The target is an AAA+ ATPase domain-containing protein from Ignavibacteria, possibly just one domain of the full protein. Its binding site spans short strands, the neighbouring loops and parts of nearby helices. An 80-residue minibinder meets this surface with two helices and the loop between them.

Target sequence: MLESWPNGKRILIITGKVNSGKSSKLEKIIHQLNSAGKNVNGFISRGIFSGSNKTGYNLVNISTGAEYHLASTSPKKNFNLKQGSFYFNEEVFNYIYDNAKENLTADIIALDEIGHLELQNKGFYPFFKICLKDFEGKLLIVVRNSLLESVLRKFRIHNDSVIEKS

Starting binder: MAKKKKKKKLSKKGKKKEYIKEFLRTARNVRRTAIQILKHYLSGDPNVIMTEETAIEQLRKAERRFIRAKRRLLRRLRKL

The two are predicted to dock like this:
């Protein structure tokens, strides 16, 4: 993985179908990068379950381990941004955007994931735009197969990206 | 080969400087990460969750990264 991340390609995209192990692959890569002495910042989404049913998401800050309650299947105070079955807390995304500069000092920024919200200019979109514009390091993002072409086109990153299927 | 820029093999002194530069970059990033961990732990923001156990674990992880970088530097300097 690290050896195949070519010079001149800034973005590595992990793509795959739902439940194809994209998050596990991402975490393995982050571990390898840390072991090689690289500093990785960014955010991983972790599902919250009641039995077998996903009822929400927490967002995990990769470098600090801090967590944020990002999304729920129930509308709650401040959980007003609807996408599919989930209501997202925009304050979490705003907090990330407001503190974006602290993440830009890493060697790598990882985002799990860029998807429907970002295609609508929501979610990570403001933060990701800052990363594309101002971050000099490498980006490691997760995108579903079904959204890959839309993401490449919207952000105009096809020529900067290596695609890794999970 | 002619297209490759005239690559000067780094002298022993040049290699030493490069190894130290890599270490110092990691040391600075470890310091910055530790500060961020403690800022999150002491945060009053209700959207930020950081337990003492997690903060301690993450600080130990940062410490291990520093120690690994130091050992790598010393090993590379010994080989010169």
């Amino acid at each position: 993985m690290l050896e195949s991340w070519p010079n001149g390609k800034r973005i590595l995209i992990i793509t795959g179908k739902v439940n194809s192990g994209k998050s596990s692959k991402l975490e393995k890569i982050i571990h390898q990068l840390n072991s090689a002495g690289k500093n990785v910042n960014g955010f991983i989404s972790r599902g919250i379950f009641s039995g077998s049913n996903k009822t929400g998401y927490n967002l995990v800050n990769i470098s600090t381990g801090a967590e944020y309650h990002l999304a729920s299947t129930s509308p709650k105070k401040n959980f007003n941004l609807k996408q599919g079955s989930f209501y997202f807390n925009e304050e979490v995304f705003n907090y990330i955007y407001d503190n974006a500069k602290e993440n830009l000092t890493a060697d790598i920024i990882a985002l799990d994931e860029i998807g429907h919200l970002e295609l609508q200019n929501k979610g990570f979109y403001p933060f990701f735009k800052i990363c594309l514009k101002d971050f000099e390091g490498k980006l490691l993002i997760v995108v579903r197969n079904s959204l890959l072409e839309s993401v490449l086109r919207k952000f105009r990153i096809h020529n900067d990206s290596v695609i890794e299927k999970s | 080969m002619a297209k490759k820029k005239k690559k000067k093999k780094l002298s022993k002194k040049g290699k030493k400087k490069e190894y130290i530069k890599e270490f110092l970059r990691t040391a600075r990033n470890v310091r910055r990460t530790a500060i961020q961990i403690l800022k999150h732990y002491l945060s009053g923001d209700p959207n930020v969750i950081m337990t003492e156990e997690t903060a301690i674990e993450q600080l130990r992880k940062a410490e291990r990264r520093f120690i690994r970088a130091k050992r790598r530097l010393l090993r590379r300097l010994r080989k010169l």

All structures here are generated by a model, and the effects on binding are predicted from them rather than measured. Each step edits the binder and is compared with the parent sequence, the best design up to that point.

If we make M50N, replacing a loop methionine that rests on target T64, G65 and A66, do we lose predicted affinity? Yes, it falls. The asparagine touches target A66 and E67 and hydrogen-bonds to the E67 backbone, but leaves T64 and G65. Binder H40 also loses its contact with target T64. A short polar side chain probably covers this patch less well than methionine, even with a new hydrogen bond.

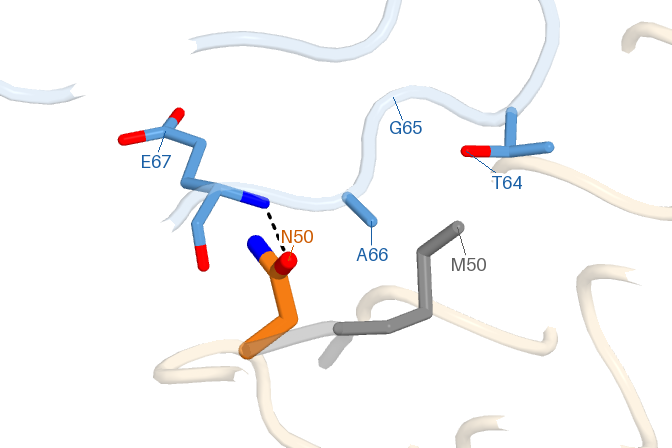
M50N beside target T64, G65, A66 and E67, with the old side chain in gray, the new one in orange and target residues in blue. In every panel, a dashed line is a polar contact in that particular model; the text counts only contacts that most of the models share.

In the first helix, binder R32 lies against target T105. Would an R32N variant be expected to beat the parent sequence? Most likely, yes, and by a wide margin. The asparagine only grazes target E102 and T105, but its neighbours gain. Binder N29 now contacts target T105 and hydrogen-bonds to target N41, while binder Q36 hydrogen-bonds to target Y95. Removing the long arginine may let the helix settle more snugly. R32N is carried forward.

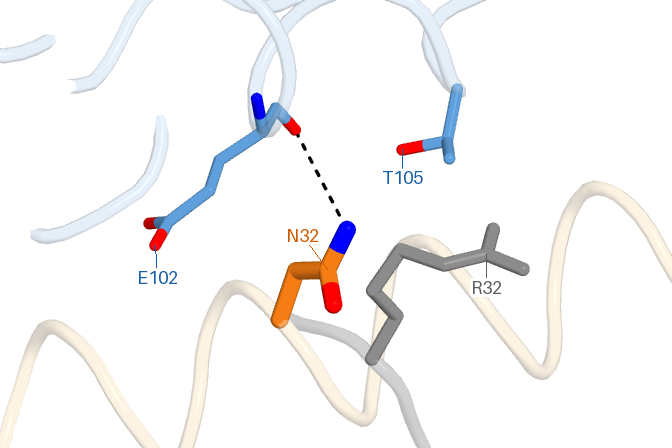
R32N with target E102 and T105.

What does T33K do to predicted affinity, given that this first-helix threonine sits against target S63? It reduces it sharply. The lysine hardly reaches S63, binder T26 lets go of target N39, and binder N29 loses its hydrogen bond to target N41. A new salt bridge between binder K39 and target E102 does not compensate. The likely trouble is a long, charged side chain unsettling the helix where a compact one fits.

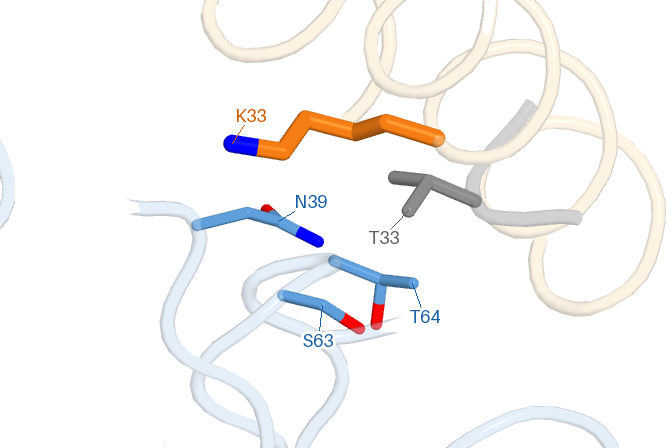
T33K with target N39, S63 and T64.

Binder I49, in the loop, pairs its backbone with target E67 and leans on target E67 and H69. Is I49N a favourable change for predicted binding? No, it is unfavourable. The backbone bond and the E67 contact survive, but both this position and binder N47 stop packing against target H69. Isoleucine's branched, nonpolar shape seems to supply a fit that asparagine cannot.

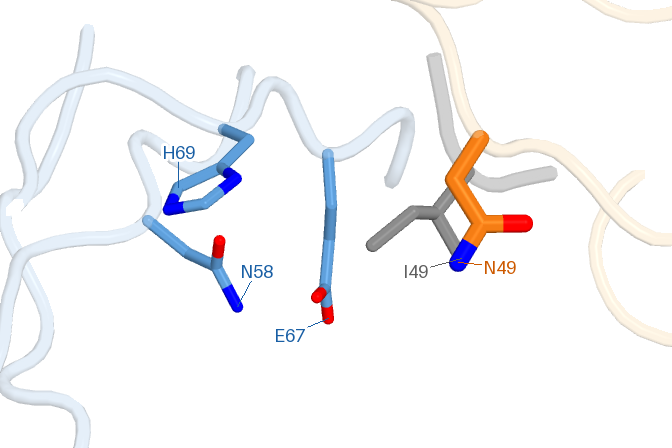
I49N with target N58, E67 and H69.

Does P46R, at a loop proline that only brushes target H69, weaken or strengthen the modelled grip? It weakens it. Arginine is just as marginal a contact. Binder N47 trades its packing on target H69 for hydrogen bonds to target N89 and E91. The contacts do not clearly explain the loss, though proline may help by restricting the loop's shape.

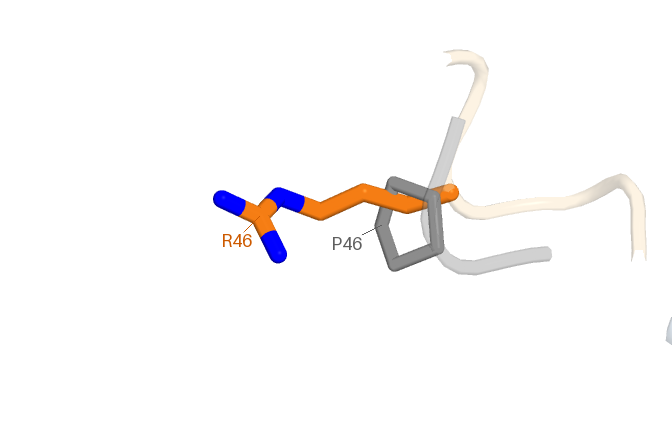
P46R, with no target residue close enough to be drawn.

Binder D45, in the loop, has no lasting target contact, while Q58, in the second helix, rests on target T64 and G65. If we make D45N/Q58Y, do we lose predicted affinity? No, we gain it. Binder N45 skims target Y95, and the new tyrosine spreads across target S63, T64 and G65. Binder R25 gains a hydrogen bond to the target A106 backbone, and binder N47 bonds to target N89 and E91, although binder Q36 loses its bond to target Y95. A broad ring plausibly suits these small target residues, but neither edit is tested alone, so neither can take the credit. Both join R32N in the parent sequence.

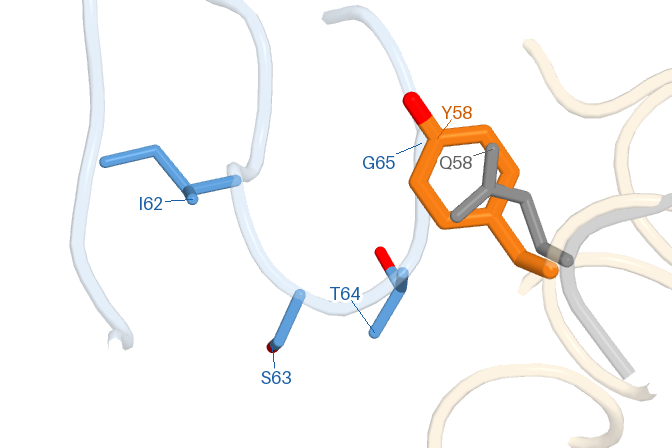
Q58Y with target I62, S63, T64 and G65.

In this parent sequence, binder M50 touches target T64 and A66. Would M50N be expected to come out ahead here? Probably not; it falls short. The asparagine keeps only the A66 contact. Losing T64 in both backgrounds suggests that methionine's nonpolar reach matters.

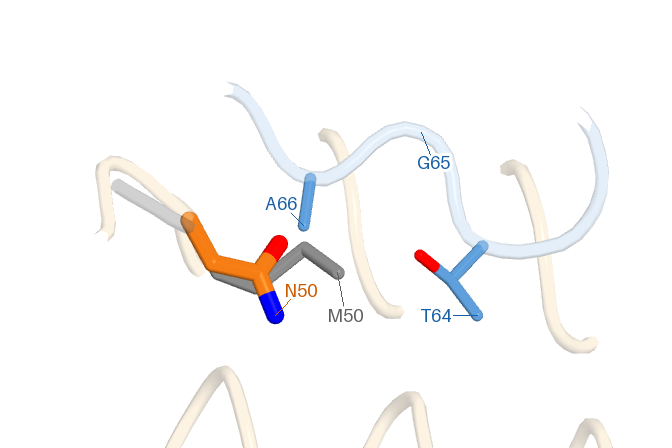
M50N with target T64, G65 and A66.

Binder N29, in the first helix, packs against target N39 and T105 and hydrogen-bonds to target N41 and T105, while binder M50 covers target T64 and A66. What does N29H/M50N do to predicted affinity? It reduces it greatly. The histidine keeps target N39 and N41 and touches A106, but loses T105. Binder N50 has only a faint contact with target A66, and binder R25, T26 and H40 all lose interactions. The drop exceeds that of M50N alone, so the histidine probably adds a cost.

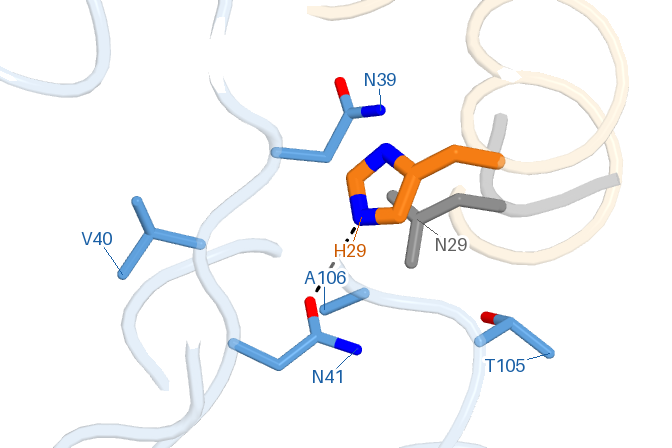
N29H with target N39, V40, N41, T105 and A106.

Is N29H/Y58N favourable for predicted binding, when it replaces both that hydrogen-bonding asparagine and the tyrosine lying across target S63, T64 and G65? No, it is strongly unfavourable. Binder H29 retains only its packing on target N39. Binder N58 touches target T64 and bonds to its backbone, but gives up S63 and G65. Both helices lose contacts, and this pair alone cannot show how the cost divides.

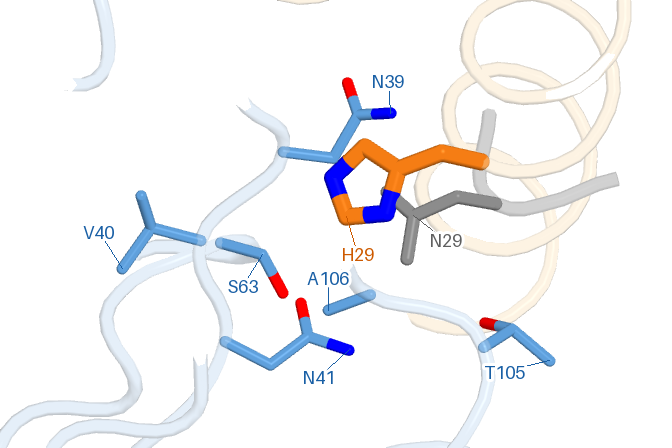
N29H with target N39, V40, N41, S63, T105 and A106.

Does N29H by itself, at the asparagine that links target N39, N41 and T105, weaken or strengthen the modelled grip? It weakens it, though less than either preceding pair. Only the N39 contact remains. Binder T26 also parts from target N39, and binder R25 loses its bond to the target A106 backbone. The ring probably fits poorly where a small amide can bond to both N41 and T105. The comparison also suggests that Y58N contributed to the previous step's larger loss.

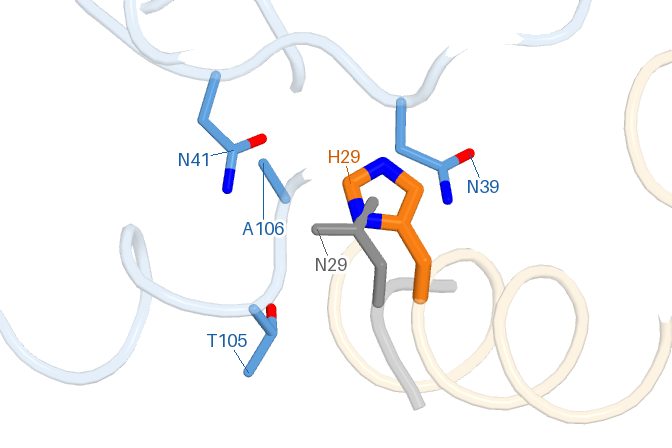
N29H with target N39, N41, T105 and A106.

In the loop, binder N47 pairs its backbone with target H69, hydrogen-bonds to target N89 and E91, and touches target V92. Binder I49 pairs with target E67 and rests on E67 and H69. If we make N47G/I49F, do we lose predicted affinity? Yes, it falls. Both backbone pairings persist, and phenylalanine keeps isoleucine's partners, but glycine offers nothing to target N89, E91 or V92. Those missing contacts and a more flexible loop are plausible causes, although the ring may also fit less well.

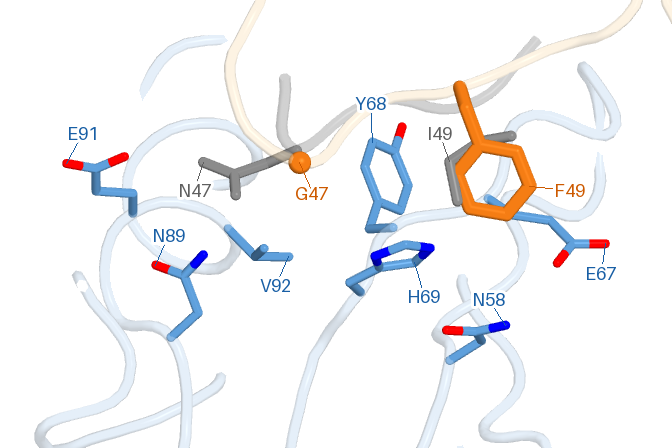
N47G/I49F with target N58, E67, Y68, H69, N89, E91 and V92.

Binder I35, in the first helix, makes no consistent contact with the target. Would I35R be expected to beat the parent sequence? Probably not; they are about even. The arginine forms a salt bridge with target E102, and binder K39 gains a hydrogen bond to target N99. Such links at the rim may be worth little because water competes for them. The edit is not kept.

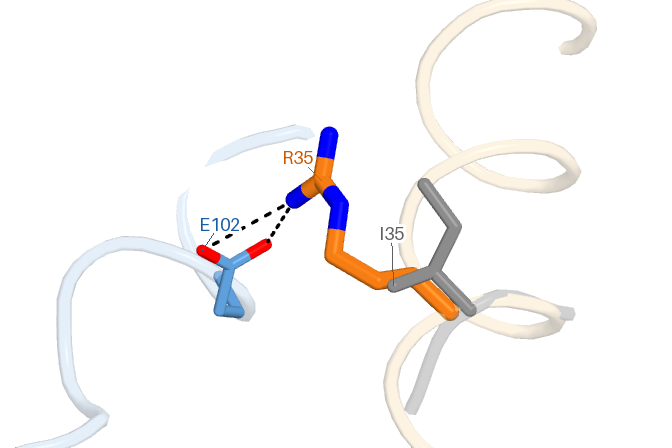
I35R with target E102.

Further along the first helix, binder H40 packs against target T64, A66 and Y95 and hydrogen-bonds to target Y68 and Y95. What does N29H/H40N do to predicted affinity, replacing it along with the asparagine that bonds to target N41 and T105? It reduces it. Binder H29 again touches only target N39. Binder N40 keeps target A66 and the Y95 hydrogen bond but loses T64 and Y68, and binder N47 loses its backbone pairing with target H69. Since N29H alone gives a broadly similar loss, the separate effect of H40N is unclear.

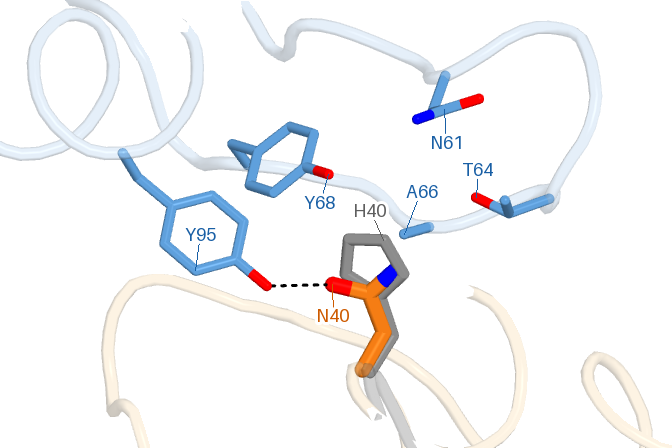
H40N with target N61, T64, A66, Y68 and Y95.

Is N47L/M50N favourable for predicted binding, given that binder N47 engages target H69, N89, E91 and V92, and binder M50 covers target T64 and A66? No, it is unfavourable. The leucine nestles against target Y68, E91, V92 and Y95 but loses the asparagine's hydrogen bonds. Binder N50 bonds to the backbone of target G65 and E67, yet again leaves T64. M50N could account for the loss by itself, so we learn only that leucine does not rescue it.

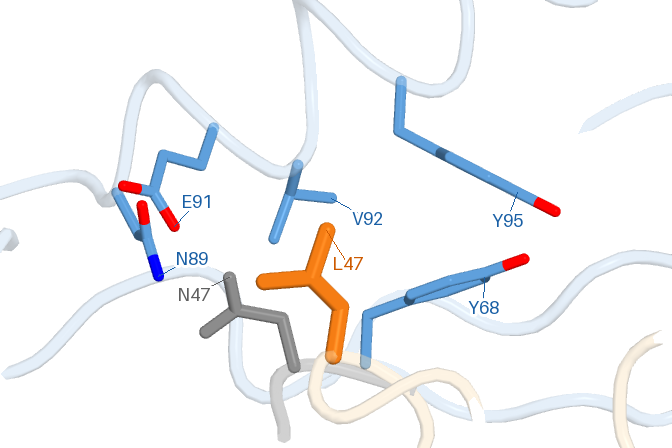
N47L with target Y68, N89, E91, V92 and Y95.

Binder Q36, in the first helix, rests on target E102, and binder N45, in the loop, lightly touches target Y95. Does Q36R/N45R weaken or strengthen the modelled grip? It weakens it severely. The model cannot place this binder with confidence, so there are no reliable new contacts to interpret. Two long, positive side chains may be hard to accommodate, but neither can be singled out.

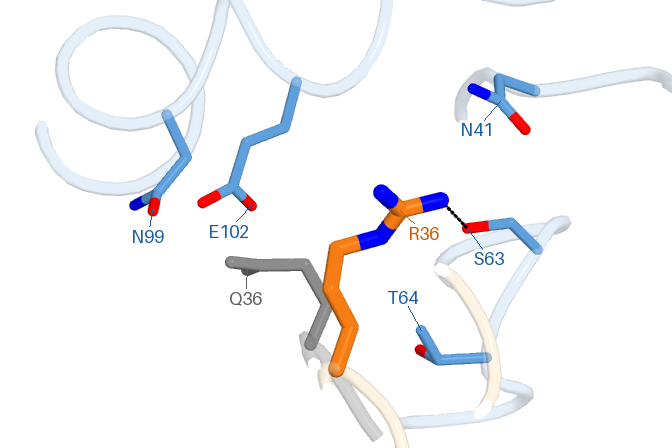
Q36R with target N41, S63, T64, N99 and E102.

Binder I49 lies against target E67 and H69, while binder R65, in the second helix, hydrogen-bonds to target N39. If we make I49L/R65M, do we lose predicted affinity? Yes, it falls. The leucine keeps its backbone bond and packing with target E67 but misses H69, and binder N47 loses its backbone pairing with H69. The methionine touches target G37, K38 and N39 without the hydrogen bond. Either the altered branching in the loop or the lost polar link could be responsible.

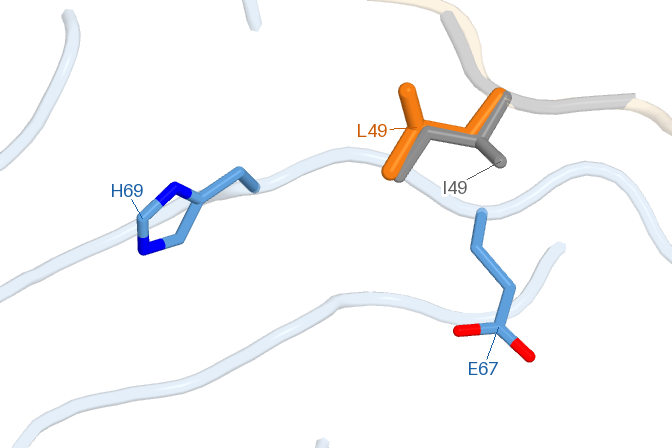
I49L with target E67 and H69.

The best design overall carries R32N/D45N/Q58Y. It is predicted to bind far better than the starting binder, and its interface is modelled with confidence.

Final binder: MAKKKKKKKLSKKGKKKEYIKEFLRTARNVRNTAIQILKHYLSGNPNVIMTEETAIEYLRKAERRFIRAKRRLLRRLRKL

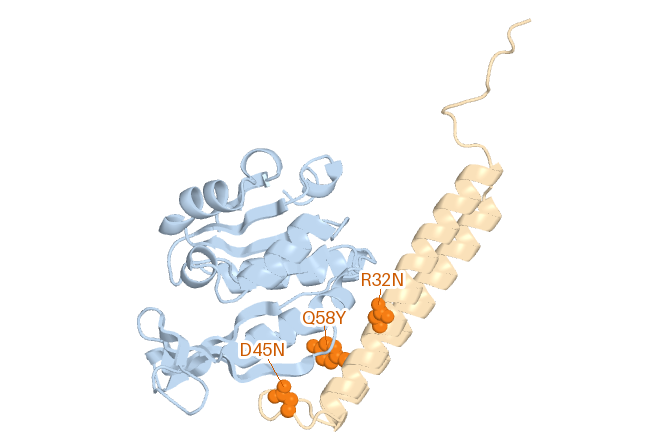
The whole final complex, with the target in pale blue, the binder in pale orange and side chains that differ from the start as orange spheres.

Along the first helix, the predictions favor compact polar side chains: binder N29 to hydrogen-bond with target N41 and T105, N32 in place of a long arginine, and T33 against target S63. Binder R25, T26 and H40 add contacts with target D107, N39 and the Y68 and Y95 rings, respectively, though their individual worth is untested.

Over target S63 to A66, the predictions favor broad, largely nonpolar cover from binder M50 and probably Y58, which arrived together with N45. In the loop, they favor keeping P46 and a branched I49 against target E67 and H69. Binder N47 and I49 pair with the backbone of that target strand, and N47 also reaches target N89 and E91.

The predictions argue against histidine at binder position 29, lysine at 33, arginine at 46, asparagine at 49 or 50, and arginines at 36 and 45 together. An extra salt bridge from position 35 brings no expected gain. This target appears to reward a close fit more than added charge.